# Mutations in a minibinder against GldD

The target is the gliding motility lipoprotein GldD from Flavobacteriales.

Target sequence: MNKPLGMGLALLCAFAFVSGCDDPPVPKPRGYHRIDLPAFEYATYAHPCGISFEVPVYSKIERIARDAPETDVCWFNCAVPRFSAKVHCTLMRVDDEAQFVALVEDAHQMVFSHEIQAAGIRTQQFDFPERKVSGVLYNLQGPVASPIQFFATDSTAHFLRGSLYFDHAPNPDSLRPSLAHIEKDIVNLIETLVWTE

Starting binder sequence: MRREERLEEAFNVLRRYRDEALERLLAEAEAEGNEELAERVRALLEGDGEYEVPGYRIFRRTEPIREDSRGGRERTQIVSIEKLEEQ

In silico complex, binder last:
């Protein structure tokens, strides 16, 4: 049986864009552009803080070591320079149930209470018991600072939070194809996340 | 503490915030006299549905848990509130 959902669609989109040695037979209309999106290709990254996941081959992991040495917090970015974007990631330790519930509450409240410019919000819960990965993926529509946010946790030791930011002010129409592509990359990160500690 | 117990608590927190989002929209619709929106938001507080009214597209969808190739089960609970711009 085929893998669920994103791989087949991504390959079709990638083939459509990659096949372009274009010698157009007619002049193109002014303002018409094809969107050149990269293929969905991933490599495994093992982070020293005790997690591993797949990232796009064109991405970079930026570690923020200076802020980590005296806390139980590990900060890093998954940078995607071709989209002028970064996923800001924070890995926190979970010590007890009250802290776990507070971390979930904080993540949800950050999305809902602080994104007042959103034209829409979508939440998606996921649970992968074999890898002990559970969490929520948030999509915010409109001119918002962080249109994709998520958390993932094993509920007993790890709480990973990610927030997507672009380097420039949001323009929803120009960002839409990149955002759809990055969402699939983030879903793949979640589907490949492993607690290695 | 048991993992399943903690995960159920996380889902319960999310459900509470889902209902709060709809309740806030309901209060705004009532304050503005937007009775068509208010009626549809009240319907979504009662169950899944999808509605388009002037200025809004809203839905609530709960999808069945499905298995993936890694033995995981995906559970999707979706609430969407989209403000529509003038045509």
């Amino acid at each position: 049986m085929n893998k669920p959902l994103g791989m087949g669609l991504a390959l079709l989109c990638a083939f459509a864009f990659v096949s372009g040695c274009d010698d157009p037979p007619v002049p193109k209309p002014r303002g018409y552009h094809r969107i050149d999106l990269p293929a969905f290709e991933y490599a495994t990254y093992a982070h020293p803080c005790g997690i591993s996941f797949e990232v796009p081959v064109y991405s970079k992991i930026e570690r923020i070591a200076r802020d980590a040495p005296e806390t139980d917090v590990c900060w890093f970015n998954c940078a995607v320079p071709r989209f002028s974007a970064k996923v800001h990631c924070t890995l926190m330790r979970v010590d007890d149930e009250a802290q776990f519930v507070a971390l979930v509450e904080d993540a949800h409240q950050m999305v809902f209470s602080h994104e007042i410019q959103a034209a829409g919000i979508r939440t998606q819960q996921f649970d992968f018991p074999e890898r002990k990965v559970s969490g929520v993926l948030y999509n915010l529509q409109g001119p918002v600072a962080s249109p994709i946010q998520f958390f993932a946790t094993d509920s007993t030791a790890h709480f990973l939070r990610g927030s997507l930011y672009f380097d420039h002010a949001p323009n929803p129409d120009s960002l839409r194809p990149s955002l759809a592509h990055i969402e699939k990359d983030i879903v793949n990160l979640i589907e490949t996340l492993v607690w290695t500690e | 503490m048991r993992r399943e117990e903690r995960l159920e608590e996380a889902f319960n927190v999310l459900r509470r915030y889902r209902d709060e989002a709809l309740e806030r929209l309901l209060a705004e619709a009532e304050a503005e006299g937007n009775e068509e929106l208010a009626e549809r938001v009240r319907a979504l507080l009662e169950g899944d549905g999808e509605y388009e009214v002037p200025g809004y597209r809203i839905f609530r969808r709960t999808e069945p848990i499905r298995e993936d190739s890694r033995g995981g089960r995906e559970r999707t609970q979706i609430v969407s509130i989209e403000k529509l711009e003038e045509q």

All structures and effects on binding described here are computed by a model rather than measured.

## Trial 1: R73L

Does R73L improve binding to the target?

No, it is predicted to be roughly neutral. Arg73, in the binder's fourth strand, makes a backbone hydrogen bond with the target's Asp127, whereas leucine only grazes the target's Gln125 and Phe126. That bond seems dispensable here, and the starting design remains the current lead.

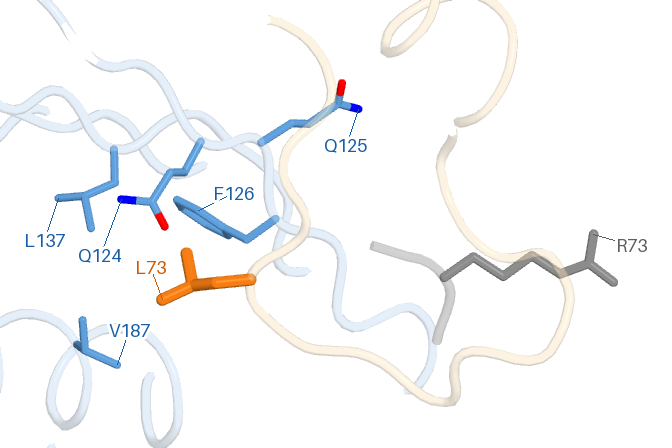
R73L is shown with the old side chain in gray, the new one in orange and target residues, including Gln124, Gln125 and Phe126, in blue. In every panel, a dashed line is a polar contact in that particular model; the discussion ignores those that don't recur across predictions.

## Trial 2: F11H+R73H

Should I prioritize F11H+R73H when choosing which binders to make?

There is no particular reason to, as predicted binding is unchanged. Phe11, in the binder's first helix, rests against the target's Gln125, which histidine hardly reaches. The binder's His73 loses the bond to the target's Asp127 and finds no lasting partner. Neither original side chain appears essential.

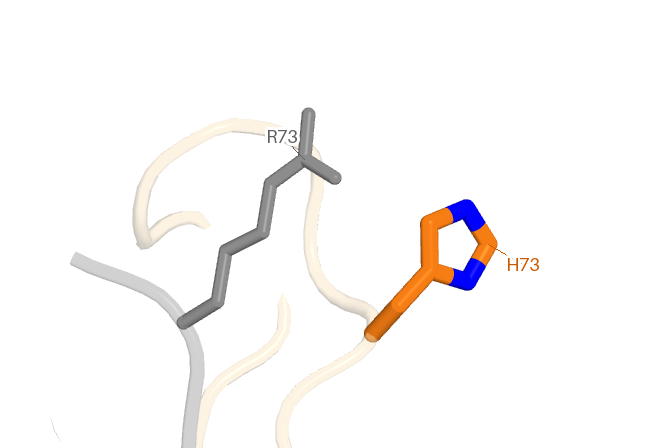
R73H is shown with no target residue near enough to draw.

## Trial 3: G72R+S80E

Will the target be bound less tightly after G72R+S80E?

No, about equally tightly in the model. The binder's new Arg72 hydrogen-bonds to the backbone of the target's Glu191 but also presses against its Arg131, while binder Glu80 meets target Arg122. Backbone bonds along the strand rearrange. Repulsion between the two arginines may offset any gain, and neither mutation is kept.

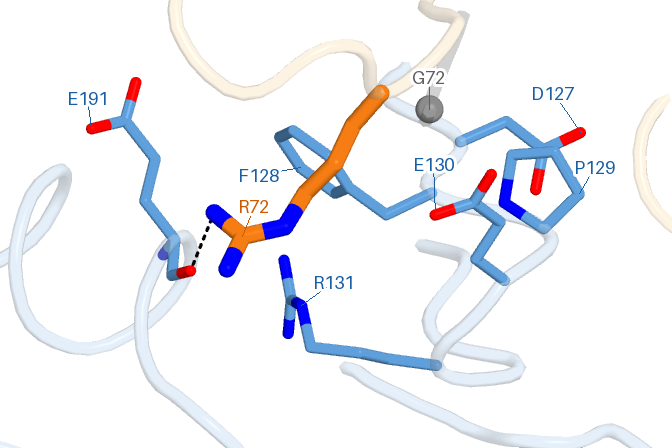
G72R is shown with target residues including Pro129, Arg131 and Glu191.

## Trial 4: F11L

Is binding lost with F11L?

No, it is predicted to be preserved. Leucine lies against the target's Gln125 as the binder's Phe11 does, suggesting that this contact needs no aromatic ring. The starting design is still the current lead.

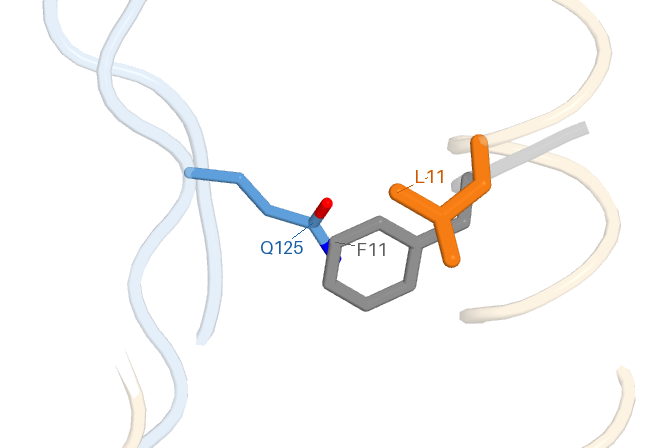
F11L is shown beside the target's Gln125.

## Trial 5: Y17V+A21I

Would ordering Y17V+A21I give me a better binder than I have now?

Yes, a better binder is predicted. In the binder's first helix, Val17 keeps tyrosine's contact with target His108. Binder Ile21 reaches target Ile121 as well as Phe112, which alanine already touches. The binder's Glu20 also gains a hydrogen bond to His108 and contact with Phe112.

Fuller coverage of this hydrophobic patch is a plausible cause, though neither mutation is tested alone. Both enter the current lead.

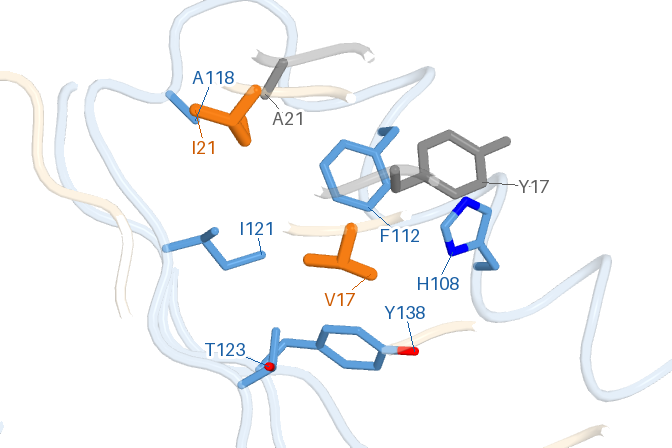
Y17V+A21I is shown with target residues including His108, Phe112 and Ile121.

## Trial 6: P54D+D68T

Imagine a binder that differs from the current lead only by P54D+D68T. How would its affinity compare?

Its predicted affinity is comparable. Binder loop position 54 has no consistent target contact as either residue, and position 68 only brushes the target's Phe128 before and after. The binder sits differently, but these peripheral positions seem to matter little.

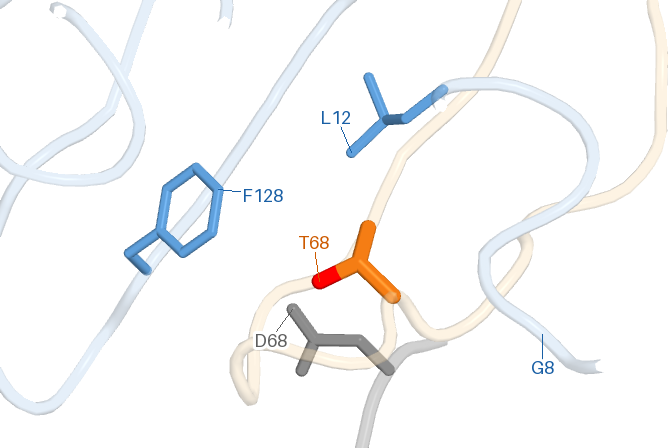
D68T is shown with the target's Gly8, Leu12 and Phe128.

## Trial 7: R75E

Does R75E improve binding to the target?

No, it makes predicted binding worse. The binder's Arg75 pairs its backbone with the target's Gln125. With glutamate, the binder moves and that pairing disappears, although binder Arg3 gains contact with target Lys132. Glutamate can make the same backbone bond in principle, so the charge reversal probably acts indirectly, by changing how the strand sits.

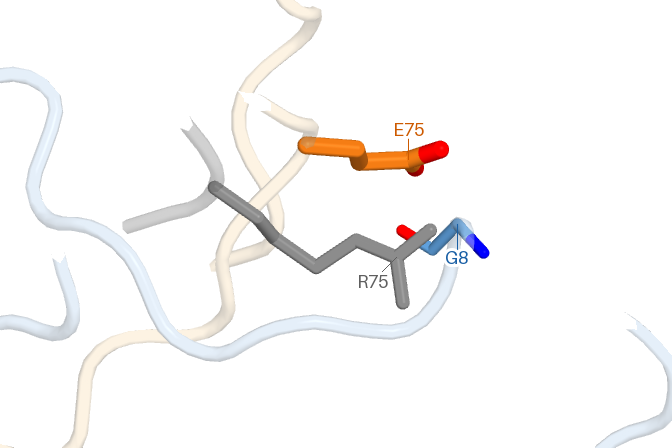
R75E is shown with the target's Gly8.

## Trial 8: E20Y

Should I prioritize E20Y for making?

No, deprioritize it, because predicted binding falls. The binder's Glu20 hydrogen-bonds to the target's His108 and lies against its Phe112. Tyrosine keeps only the Phe112 contact, and the binder repositions. The ring apparently does not make up for the lost polar interaction, so Glu20 stays.

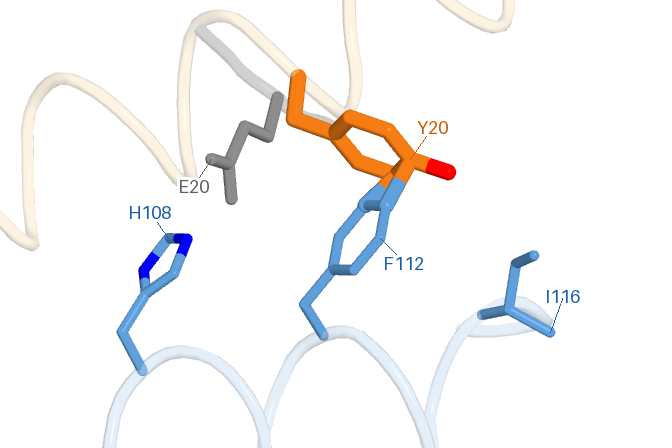
E20Y is shown with the target's His108, Phe112 and Ile116.

## Trial 9: I78V

Will the target be bound less tightly after I78V?

No, it is expected to be held about as tightly. Both residues at binder position 78 lean on the target's Arg122. Both are also beta-branched and suit a strand, so isoleucine's extra carbon seems to add little. The current lead is unchanged.

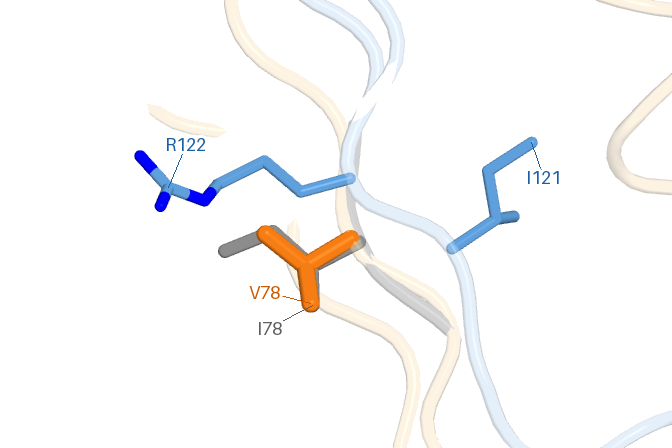
I78V is shown with the target's Ile121 and Arg122.

## Trial 10: R3M+R73L

Is binding lost with R3M+R73L?

Yes, predicted binding declines. The binder's Arg3 lightly touches a target patch that includes Asp127 and Asp154, while methionine skims only Asp154 and Ser155. Binder Leu73 again loses the backbone bond to Asp127.

R73L alone is neutral in the starting design, which hints that the positive charge at position 3 matters. The background differs, however, and losing both contacts with Asp127 could also be responsible.

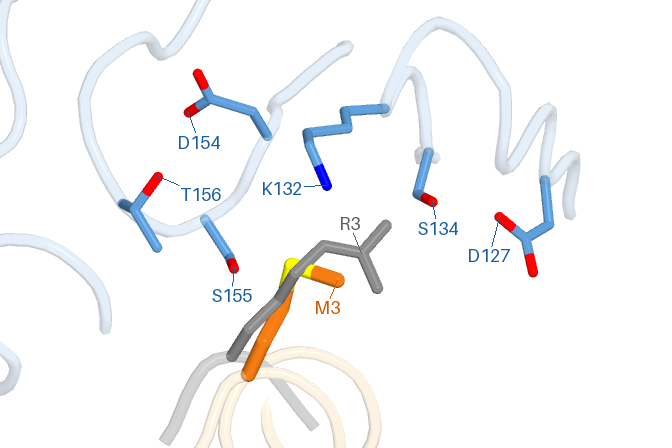
R3M is shown with target residues including Asp127, Asp154 and Ser155.

## Trial 11: V79L

Would ordering V79L give me a better binder than the current lead?

Yes, the model predicts a better one. The contacts do not explain why. The binder's Val79 shares a backbone bond with the target's Ile121, which leucine only grazes. As the binder resettles, its Ile81 loses a backbone bond to target Ala119 and its Arg3 meets target Lys132. V79L is carried forward.

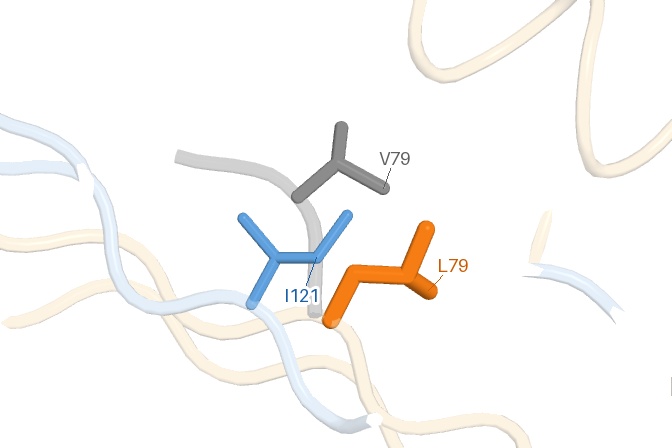
V79L is shown beside the target's Ile121.

## Trial 12: F11L+I81M

Suppose the current lead also carries F11L+I81M. How does its affinity compare?

Its predicted affinity is lower. Binder Leu11 keeps the contact with target Gln125, and binder Met81 forms a backbone bond with target Ala119, which isoleucine only brushes. The binder also moves, bringing its Glu9 against target Val101. These contacts do not account for the decline. The earlier neutral result for F11L casts suspicion on I81M without settling the matter, and both are dropped.

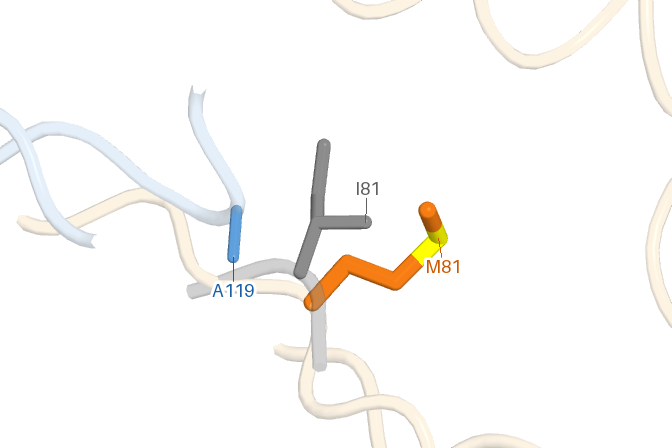
I81M is shown beside the target's Ala119.

## Trial 13: A10E+R18F

Does A10E+R18F improve binding to the target?

Yes, and the predicted gain is large. The binder's Ala10 touches target Phe100, whereas glutamate reaches the target's His108 and Val136 and hydrogen-bonds to its Gln125. Binder Arg18 has no stable partner, but phenylalanine settles against target Ile121. The binder takes up a new position in which its Leu7 engages target Gln125 and Asp127, while its Arg3, Val13 and Leu14 give up contacts.

Added hydrophobic burial and new hydrogen bonding may both contribute, and their effects cannot be separated here. Both mutations join the current lead.

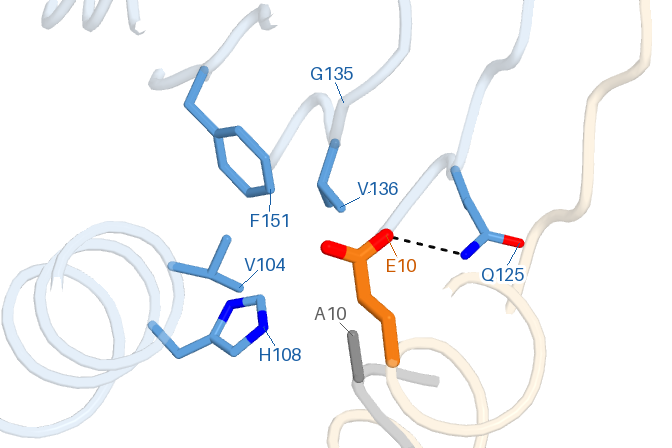
A10E is shown with target residues including His108, Gln125 and Val136.

## Trial 14: V17Y

Should I prioritize V17Y when choosing what to make?

Yes, because predicted binding rises. The binder's Val17 now touches target Phe112. Tyrosine spans the target's His108 and Phe112 and hydrogen-bonds to its Glu105 and Gln109, while binder Phe18 and Ile21 also gain contact with Phe112. A ring with a polar tip seems well suited to this partly aromatic, partly polar surface.

The current lead thus regains its original tyrosine. This hints that A21I drives the gain in trial 5, although the surroundings have since changed.

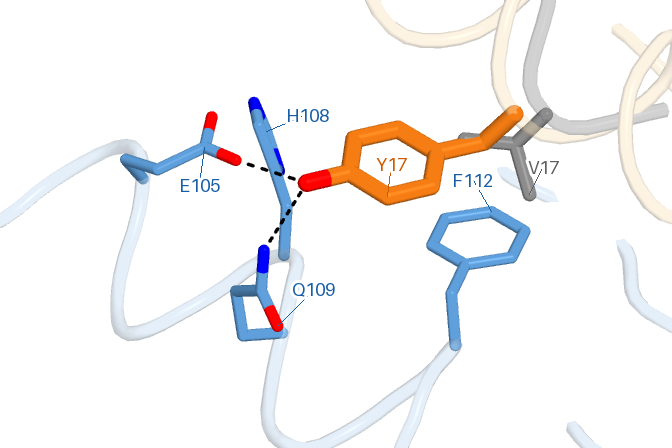
V17Y is shown with the target's Glu105, His108, Gln109 and Phe112.

## Trial 15: Y17K+F18M

Will the target be bound less tightly after Y17K+F18M?

No, predicted binding is about equally tight. Binder Lys17 still lies along target His108 and Phe112, and replaces tyrosine's hydrogen bonds with a salt bridge to target Glu105. Binder Met18 retains the target's Phe112 and Ile121 but loses its Thr123. Elsewhere, the binder's Arg24 gains a hydrogen bond to target His114, while the binder's Arg6, Glu10 and Leu14 lose contacts. The exchanges appear to balance, and the current lead stands.

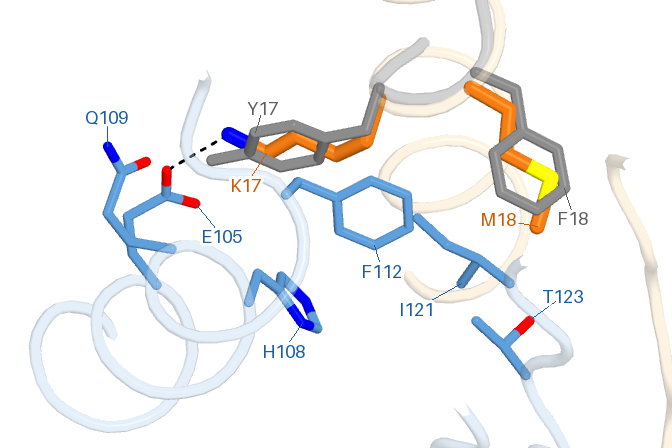
Y17K+F18M is shown with target residues including Glu105, Phe112 and Ile121.

## Trial 16: Y17K+Q77L

Is binding lost with Y17K+Q77L?

No, it is preserved in the model. Binder Lys17 again trades tyrosine's hydrogen bonds for a salt bridge with target Glu105. Binder Leu77 keeps glutamine's backbone bond to target Thr123, an interaction that needs no particular side chain. Binder Phe11 gains contact with target Gln125 as binder Glu10 leaves target Val136. Neither mutation is adopted.

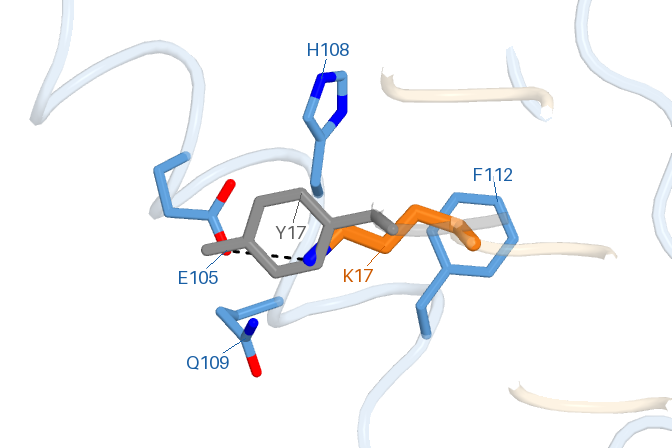
Y17K is shown with the target's Glu105, His108, Gln109 and Phe112.

## What does GldD want from a binder?

The best design overall comes from trial 14. It differs from the start by A10E+R18F+A21I+V79L and is predicted to bind far better, with a confidently modelled interface.

Final binder sequence: MRREERLEEEFNVLRRYFDEILERLLAEAEAEGNEELAERVRALLEGDGEYEVPGYRIFRRTEPIREDSRGGRERTQILSIEKLEEQ

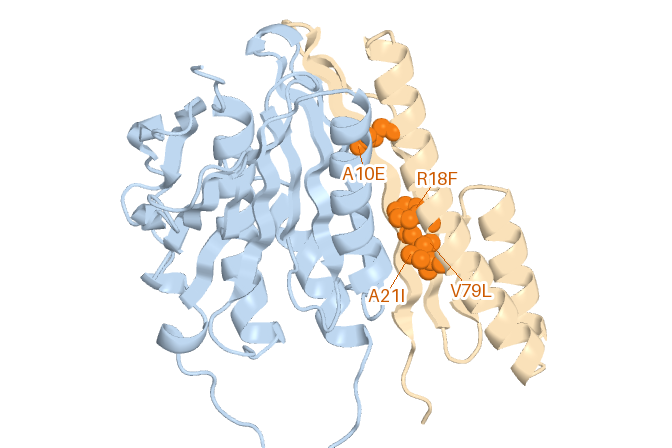
The final complex is shown with the target in pale blue, the binder in pale orange and side chains that differ from the start as orange spheres.

The predictions favor a binder helix that covers the target's His108, Phe112, Ile121 and Thr123 with substantial hydrophobic side chains, here Leu14, Phe18 and Ile21. Binder position 17 suits a long side chain with a polar end that reaches target Glu105: tyrosine beats valine, and lysine-containing variants do about as well as tyrosine. Binder Glu10, beside target Val136, is favored together with Phe18. At the start of the helix, the binder's Arg3 forms a salt bridge with target Asp127, and its Leu7 rests on target Gln125 and Asp127.

They also favor a strand whose backbone, at binder positions 73, 75, 77, 79 and 81, pairs with the target's Asp127, Gln125, Thr123, Ile121 and Ala119. Several side chains along it can vary, with leucine preferred over valine at 79. The mutations to avoid, at least in the backgrounds tested, are the charge reversal R75E, the aromatic substitution E20Y, and the combinations R3M+R73L and F11L+I81M.